# Reshaping a nanobody against a Chloroflexota G domain-containing protein

The starting design was a 126-residue nanobody (VHH), modelled against a G domain-containing protein from Chloroflexota. All structures and binding effects here were computed, and none was measured.

Target: MTVGVVGPCGAGKSTLVAGLKKHGIQGKHIAQEHSYVPYMWKRITNPDVLVYLAVSYPVSRIRRTLNWNENEYEEQLRRLEHAREHADLVLDTNPLNEQEVLDKVLEYLSANINPEKVK

Starting nanobody: QVQLVESGGGLVQAGGSLRLSCAVSGRTRRIFDMGWFRQAPGKEREFVATIMLLYDKTLYADSVKGRFTISRDTAKNMVFLQMNSLKIEDTALYYCAVSLVLYADPGVGPEQYDYWGQGTQVTVSS

In silico complex, binder last:
């Protein structure tokens, strides 16, 4: 099982992937927010589970100390639109630390809440 | 995409009970939260109750705690609000809402909800 991770800069994608690896889960950081091809995540990686990590513009600036404006953030959201629509999980990370994000994703992966979801 | 239809409102005497229902239809991604809000004439929309479906975790506004119970029927794609010991101040238009985003805590803000129903009127008389 491969878990693809997408989201705008500052969402915590690399940290989540590292945490998944420590739990024996193959995770892939997909740089969809930098791609002009809306469906790159599917064509290049085609993960079994797609996780979208959501973060607001103000929080993204704080986490990464990013020197970027809101237009740049909104452009990343446009590039991510296809992935967000097809994500199995969209997680709001704004109030969560890195461990809490991992815990929520692991809990989702272990739960059989919607057996009608087909990969 | 998702359509929400509330029912079960009506006129009831103080101390009485009503059960509101919300039918959820349409094809969509997974729903993570289901909630009830209300709006009385001249007031802002306020939180009543929510259930986080992944955790089966509920939260209630202080004004309704102990009197109202939120529940769901997974097989029927329905959510309910059992309202007991109704008071005149419970008079309002009651809305059902759902969220497609997983939040850390139960959704008490209306901005956290993606789809809303039309509302069902509850009127409590003395």
């Amino acid at each position: 099982m491969t878990v693809g991770v997408v989201g705008p800069c500052g969402a915590g994608k690399s940290t989540l992937v590292a945490g998944l690896k420590k739990h024996g889960i193959q995770g892939k950081h997909i740089a969809q927010e930098h791609s002009y091809v809306p469906y790159m995540w599917k064509r290049i990686t085609n993960p079994d589970v797609l996780v979208y990590l959501a973060v607001s513009y103000p929080v993204s600036r704080i986490r990464r100390t990013l020197n970027w404006n809101e237009n740049e953030y909104e452009e990343q959201l446009r590039r991510l639109e296809h992935a967000r629509e097809h994500a199995d999980l969209v997680l709001d990370t704004n109030p969560l630390n890195e461990q809490e994000v991992l815990d929520k994703v692991l809990e989702y992966l272990s739960a059989n809440i919607n057996p009608e979801k087909v990969k | 995409q998702v359509q929400l239809v509330e029912s079960g409102g009506g006129l009831v005497q103080a101390g009485g009970s009503l059960r509101l229902s919300c039918a959820v239809s349409g094809r969509t991604r997974r729903i993570f939260d289901m909630g009830w809000f209300r709006q009385a004439p001249g007031k802002e929309r306020e939180f009543v109750a929510t259930i986080m479906l992944l955790y089966d975790k509920t939260l209630y506004a202080d004004s309704v705690k102990g009197r109202f119970t939120i529940s769901r029927d997974t097989a029927k794609n329905m959510v309910f609000l059992q309202m007991n010991s109704l008071k005149i101040e419970d008079t309002a238009l009651y809305y059902c809402a759902v969220s497609l985003v997983l939040y850390a805590d139960p959704g008490v803000g209306p901005e956290q909800y993606d789809y809303w129903g039309q509302g069902t009127q509850v009127t409590v008389s003395s």

Residues are numbered sequentially along each chain, without an antibody numbering scheme.

The nanobody's CDR3 lay along the target strand running from Leu89 to Asp92. Binder Leu102 hydrogen-bonded to that strand, backbone to backbone, with Val101 and Tyr103 making contact on either side and Ala104 reaching target Leu96. CDR1 touched target Arg84, Leu89, Tyr108 and Ile113, while CDR2 met Lys104, Glu107 and Ile113.

Each mutant was built from, and compared with, the best design so far, called the template. Changes always refer to nanobody residues.

## 1. Tyr55→Trp

Tyr55, in CDR2, hydrogen-bonded to Lys104 and rested against Glu107 on a target helix. Versus the template, the Trp mutant was predicted to be about an equally good binder.

Trp55 reversed the roles, leaning on Lys104 and hydrogen-bonding to Glu107. Both rings offer a flat face and a polar group, which may explain the even trade. The template stayed.

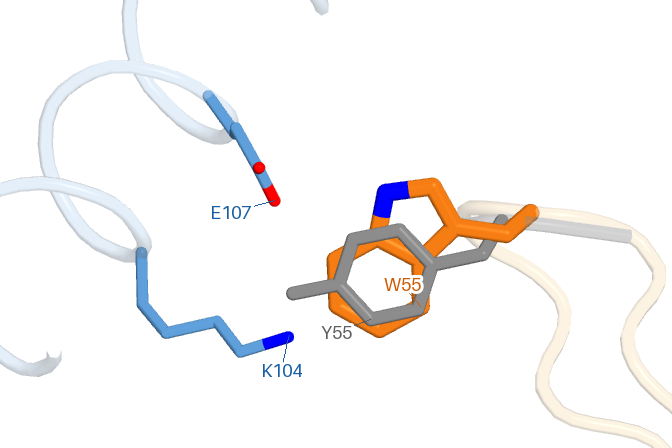
Tyr55→Trp beside Lys104 and Glu107, with the old side chain gray, the new one orange and target residues blue. These views use one predicted model apiece and draw its polar contacts as dashes; the description keeps to bonds found in a majority of the models.

## 2. Arg30→Asp

Arg30, in CDR1, lay against target Ile113. Reversing its charge left predicted binding roughly level with the template, and the change was not kept.

Asp30 only grazed target Ala87 and Asp88. Binder Arg27 gained hydrogen bonds to the backbone of target Glu85 and Ala87, while binder Ala104 lost its packing against Leu96. Gains and losses may have cancelled.

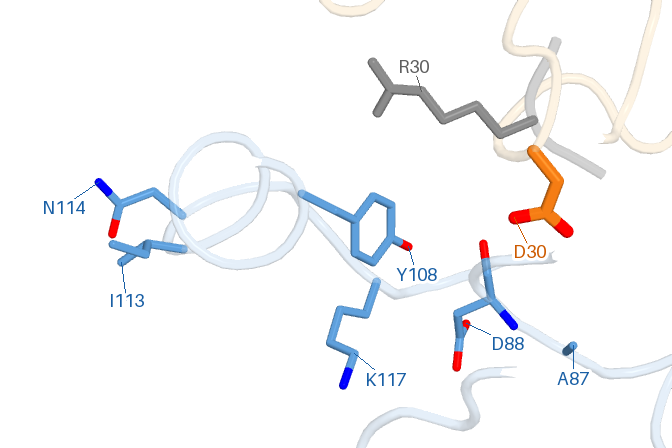
Arg30→Asp with target residues including Ala87, Asp88 and Ile113.

## 3. Phe32→Gln

Phe32, also in CDR1, sat against target Leu89 and Tyr108. In the model, the Gln mutant bound the target better, and it became the template.

Gln32 merely brushed Asp88, Leu89 and Tyr108, but binder Arg30 gained a hydrogen bond to the target's Glu85 backbone. Replacing the rigid ring with a flexible, neutral side chain may have let the loop settle more favorably.

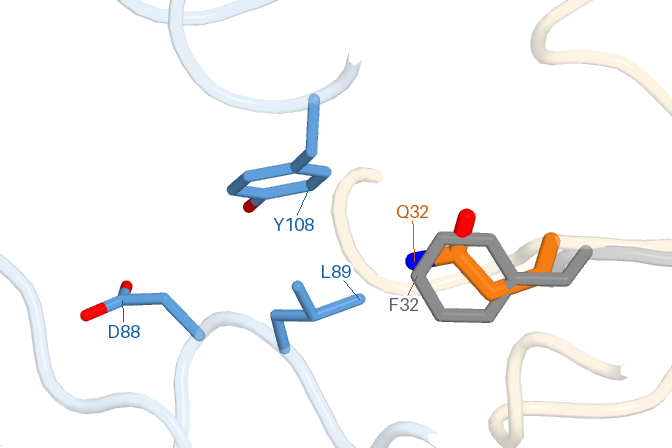
Phe32→Gln near target Asp88, Leu89 and Tyr108.

## 4. Val101→Thr

Val101, in CDR3, nestled against Val90 and Asp92 of the target strand. Threonine here was predicted to be detrimental to binding, so valine stayed.

Thr101 kept both contacts and added a hydrogen bond to target Arg84. Threonine has nearly valine's shape, with a hydroxyl replacing a methyl group. The new bond probably did not repay the cost of taking that hydroxyl out of water beside nonpolar Val90.

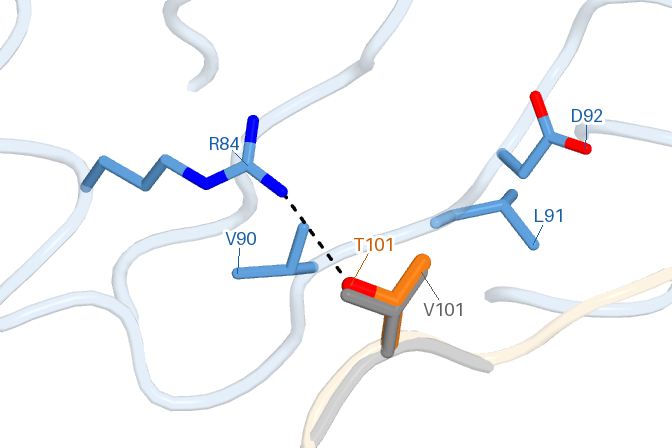
Val101→Thr among target Arg84, Val90, Leu91 and Asp92.

## 5. Gln32→Lys

Gln32 made only light contact with target Asp88, Leu89 and Tyr108. Lysine severely compromised predicted affinity and was dropped.

Lys32 skimmed the same residues, so the contacts do not explain the loss. Possibly a charge was poorly tolerated beside Leu89 and Tyr108, with no salt bridge to Asp88 to compensate.

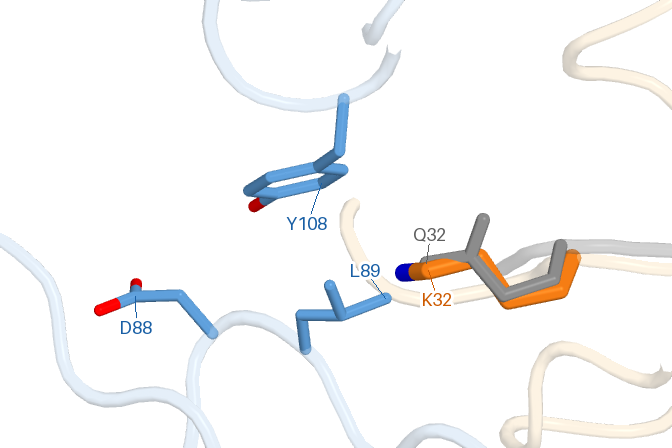
Gln32→Lys near target Asp88, Leu89 and Tyr108.

## 6. Arg29→Asn, Arg30→Asn and Leu102→Ile

In the template, Arg29 formed a salt bridge with target Asp88, and Arg30 hydrogen-bonded to the Glu85 and Ala87 backbone. Leu102 lay against target Leu89 and Leu91 while pairing with the strand. Together, the changes greatly weakened the modelled association, and none was kept.

The mutant could not be placed reliably on the target. Losing the arginines' polar contacts or moving the side-chain branch closer to the paired backbone could each have contributed.

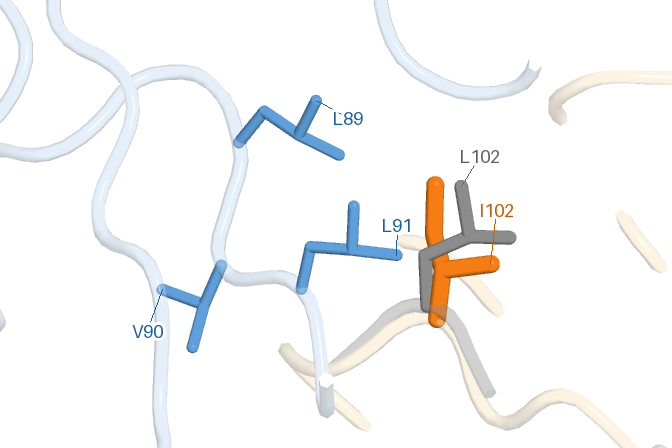
Leu102→Ile with target Leu89, Val90 and Leu91.

## 7. Val101→Glu

Val101 again provided the contact with target Val90 and Asp92. The Glu mutant was predicted to be a much weaker binder than the template and was set aside.

No dependable binding position emerged. A carboxylate would likely be repelled by Asp92 and poorly accommodated against Val90. As with threonine, polarity seemed unwelcome here.

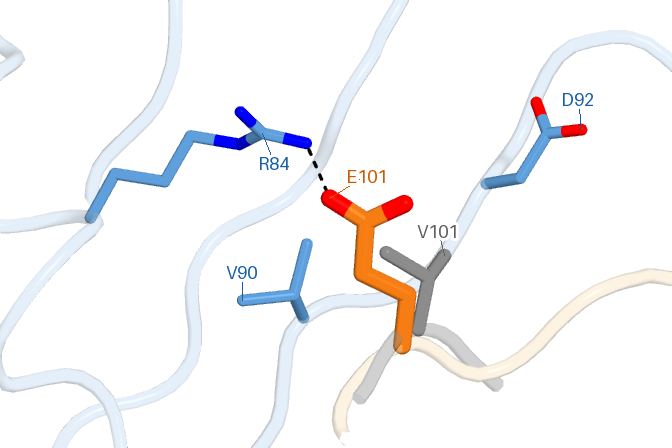
Val101→Glu with target Arg84, Val90 and Asp92.

## 8. Arg30→Lys, Tyr55→Arg and Val101→Trp

Arg30 bonded to the target's Glu85 and Ala87 backbone, Tyr55 bonded to Lys104 and Glu107, and Val101 touched Val90 and Asp92. Computed binding showed a large loss relative to the template, which was retained.

The modelled placement was too uncertain to read contacts from. Tryptophan may have crowded the strand, but the other changes could also have been responsible.

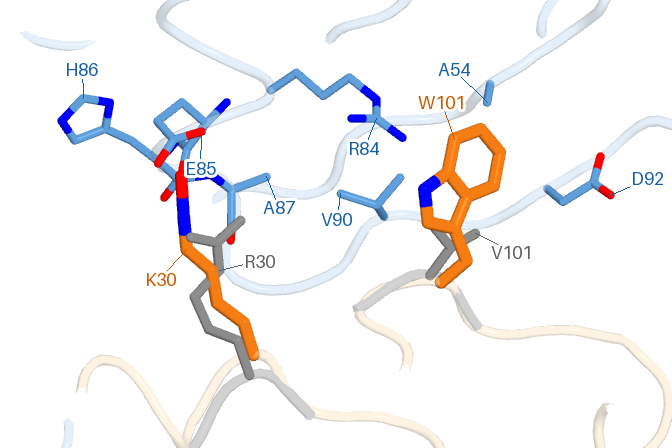
Arg30→Lys and Val101→Trp with target residues including Arg84, Glu85, Ala87, Val90 and Asp92.

## 9. Leu102→Phe

Leu102 fitted against target Leu89 and Leu91, its backbone bonded to Val90 and Asp92. With phenylalanine, the nanobody was expected to bind far worse, so leucine remained.

The model found no convincing way to dock this mutant. Phenylalanine is also hydrophobic, so shape was the likelier problem: a broad ring may have prevented the backbones from pairing. The earlier mutant containing isoleucine was consistent with a demanding fit.

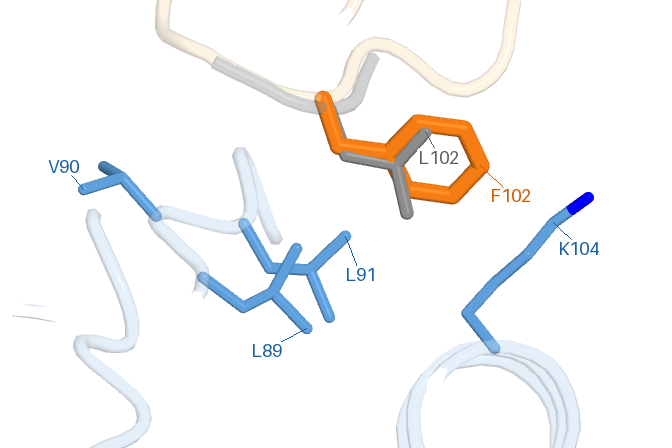
Leu102→Phe with target Leu89, Val90, Leu91 and Lys104.

## 10. Arg29→His, Tyr103→Lys and Ala104→Trp

Arg29 paired with target Asp88, Tyr103 lay against Asp92, and Ala104 lightly touched Pro95, Leu96 and Lys104. The combination was predicted to be highly detrimental and was discarded.

His29 had no lasting contact, and Lys103 only brushed Asp92 and Lys104. Trp104 did settle against target Leu96 and Lys104, and binder Leu54 against Glu107. That added packing apparently could not offset what was lost.

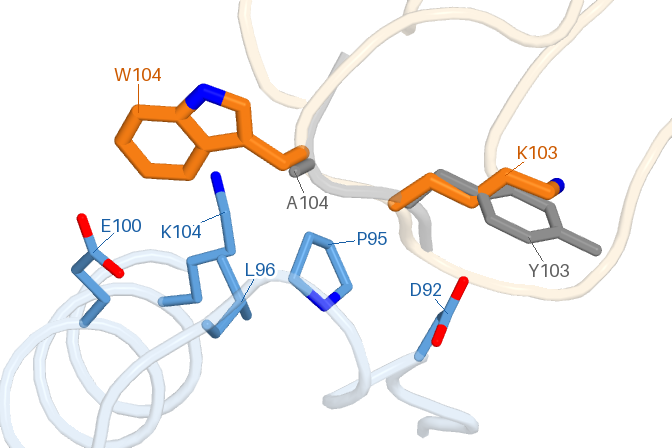
Ala104→Trp and Tyr103→Lys with target Asp92, Pro95, Leu96, Glu100 and Lys104.

## 11. Tyr55→Asn

Tyr55 hydrogen-bonded to target Lys104 and Glu107 and leaned on the latter. Asparagine boosted predicted affinity, making this mutant the template.

Asn55 kept a hydrogen bond to Glu107. Binder Leu54 now rested on Glu107 too, and Leu102 on target Lys104. The small amide probably let its neighbors approach the helix more closely than tyrosine or tryptophan had allowed.

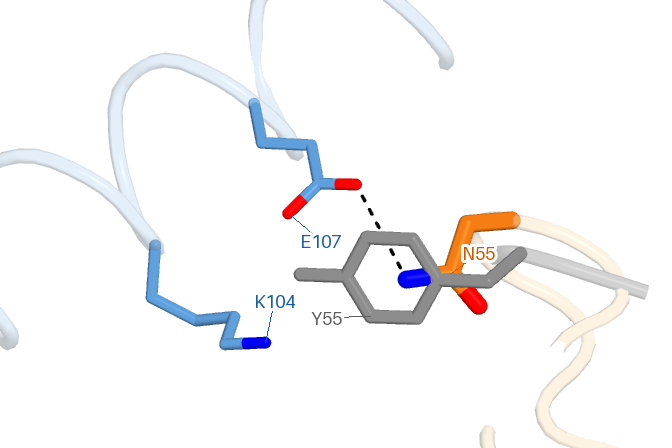
Tyr55→Asn beside target Lys104 and Glu107.

## 12. Arg29→Ser, Met52→Gly and Asn55→Lys

Arg29 now only grazed target Asp88, Met52 in CDR2 had no consistent target contact, and Asn55 bonded to Glu107. These changes weakened the modelled association, and the template stood.

Ser29 and Gly52 made no persistent contact. Lys55 lay against Glu107 and formed a salt bridge with it, while binder Ala104 lost its packing against Leu96. A new salt bridge did not guarantee a gain, though no single change could be blamed.

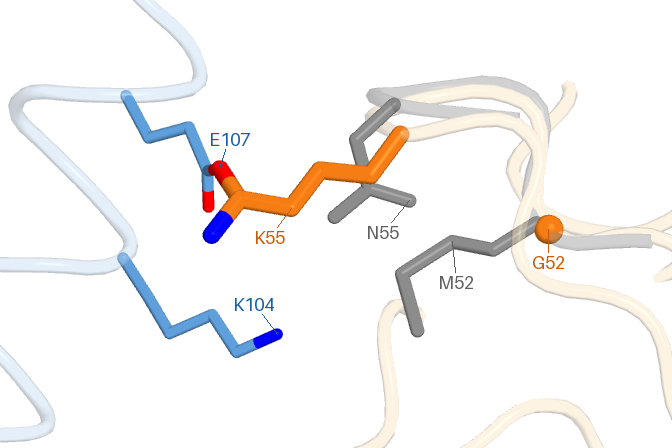
Asn55→Lys and Met52→Gly with target Lys104 and Glu107.

## 13. Leu100→Val

Leu100, in CDR3, just reached target Val90. The Val mutant was predicted to bind about as well as the template and was not adopted.

Val100 made similarly faint contact, suggesting that this side chain contributed little directly.

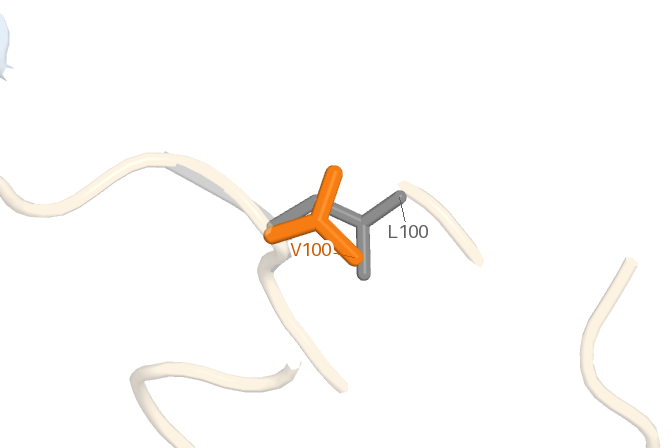
Leu100→Val, with no target residue close enough to be drawn.

## 14. Leu100→Tyr, Tyr103→Ala and Ala104→Leu

Leu100 skimmed target Val90 and Tyr103 rested on Asp92. Ala104 touched Leu96, with its backbone hydrogen-bonded to target Lys104. Computed binding fell far below the template's, so the changes were dropped.

Tyr100 remained peripheral, Ala103 scarcely reached Asp92 and Lys104, and Leu104 kept the Leu96 contact without the hydrogen bond. Both mutants that removed Tyr103 also enlarged Ala104, so those effects could not be separated.

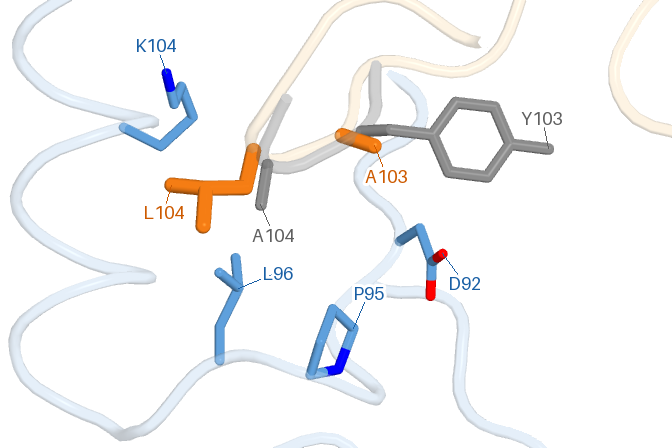
Ala104→Leu and Tyr103→Ala with target Asp92, Pro95, Leu96 and Lys104.

## 15. Met52→Gly, Asp56→Gly and Gly109→Arg

Met52 and Asp56 in CDR2 and Gly109 in CDR3 all lacked stable target contacts. The mutant was predicted to bind better and became the template.

None of the replacements engaged the target steadily, and binder Ala104 lost its packing against Leu96, so the contacts do not explain the gain. Altered loop shape or a more positive charge near this partly acidic site might have helped. Met52→Gly had also appeared in a losing mutant, and credit belongs only to the combination.

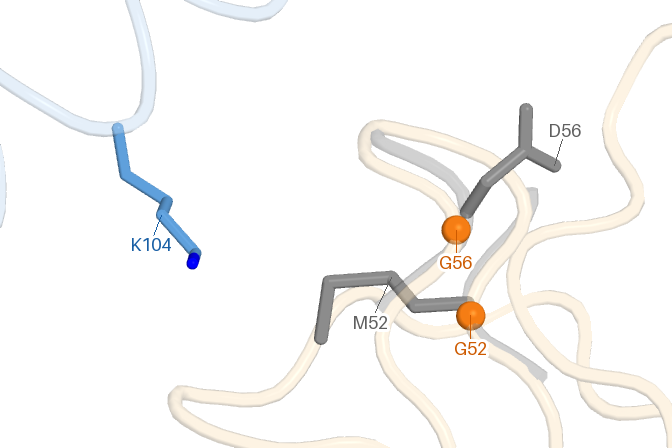
Met52→Gly and Asp56→Gly with target Lys104.

## What this target wants from a binder

The best design carried Phe32→Gln, Met52→Gly, Tyr55→Asn, Asp56→Gly and Gly109→Arg. It was predicted to bind far better than the start, with a confidently modelled interface.

Final nanobody: QVQLVESGGGLVQAGGSLRLSCAVSGRTRRIQDMGWFRQAPGKEREFVATIGLLNGKTLYADSVKGRFTISRDTAKNMVFLQMNSLKIEDTALYYCAVSLVLYADPGVRPEQYDYWGQGTQVTVSS

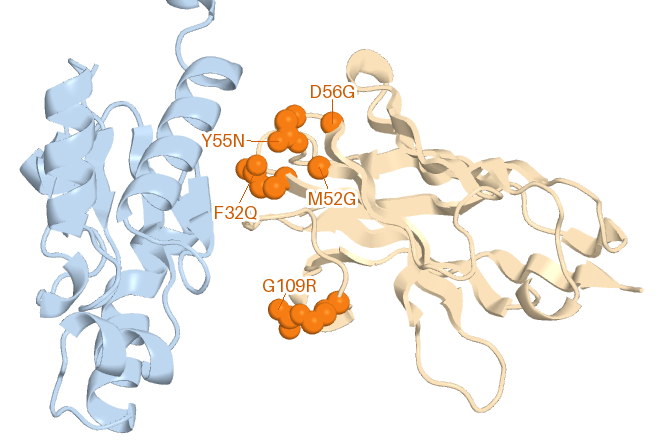
The whole final complex, with the target pale blue, the binder pale orange and side chains that differ from the start as orange spheres.

The predictions favor a CDR3 that pairs its backbone with target Val90 and Asp92. Binder position 101 suits a small nonpolar side chain such as valine, and position 102 suits leucine, fitted against target Leu89, Leu91 and Lys104. Tyr103 against Asp92 and Ala104, backbone-bonded to Lys104, seem worth keeping, although they were only changed together.

Around this core, the models favor neutral amides at binder positions 32 and 55, with Leu54 resting on target Glu107 and Tyr108. Arg30 bonds to the Glu85 and Ala87 backbone, though aspartate was tolerated there in the starting design. The predictions argue against polar or acidic side chains at 101, phenylalanine at 102 and lysine at 32, and against judging any change by an added hydrogen bond or salt bridge alone.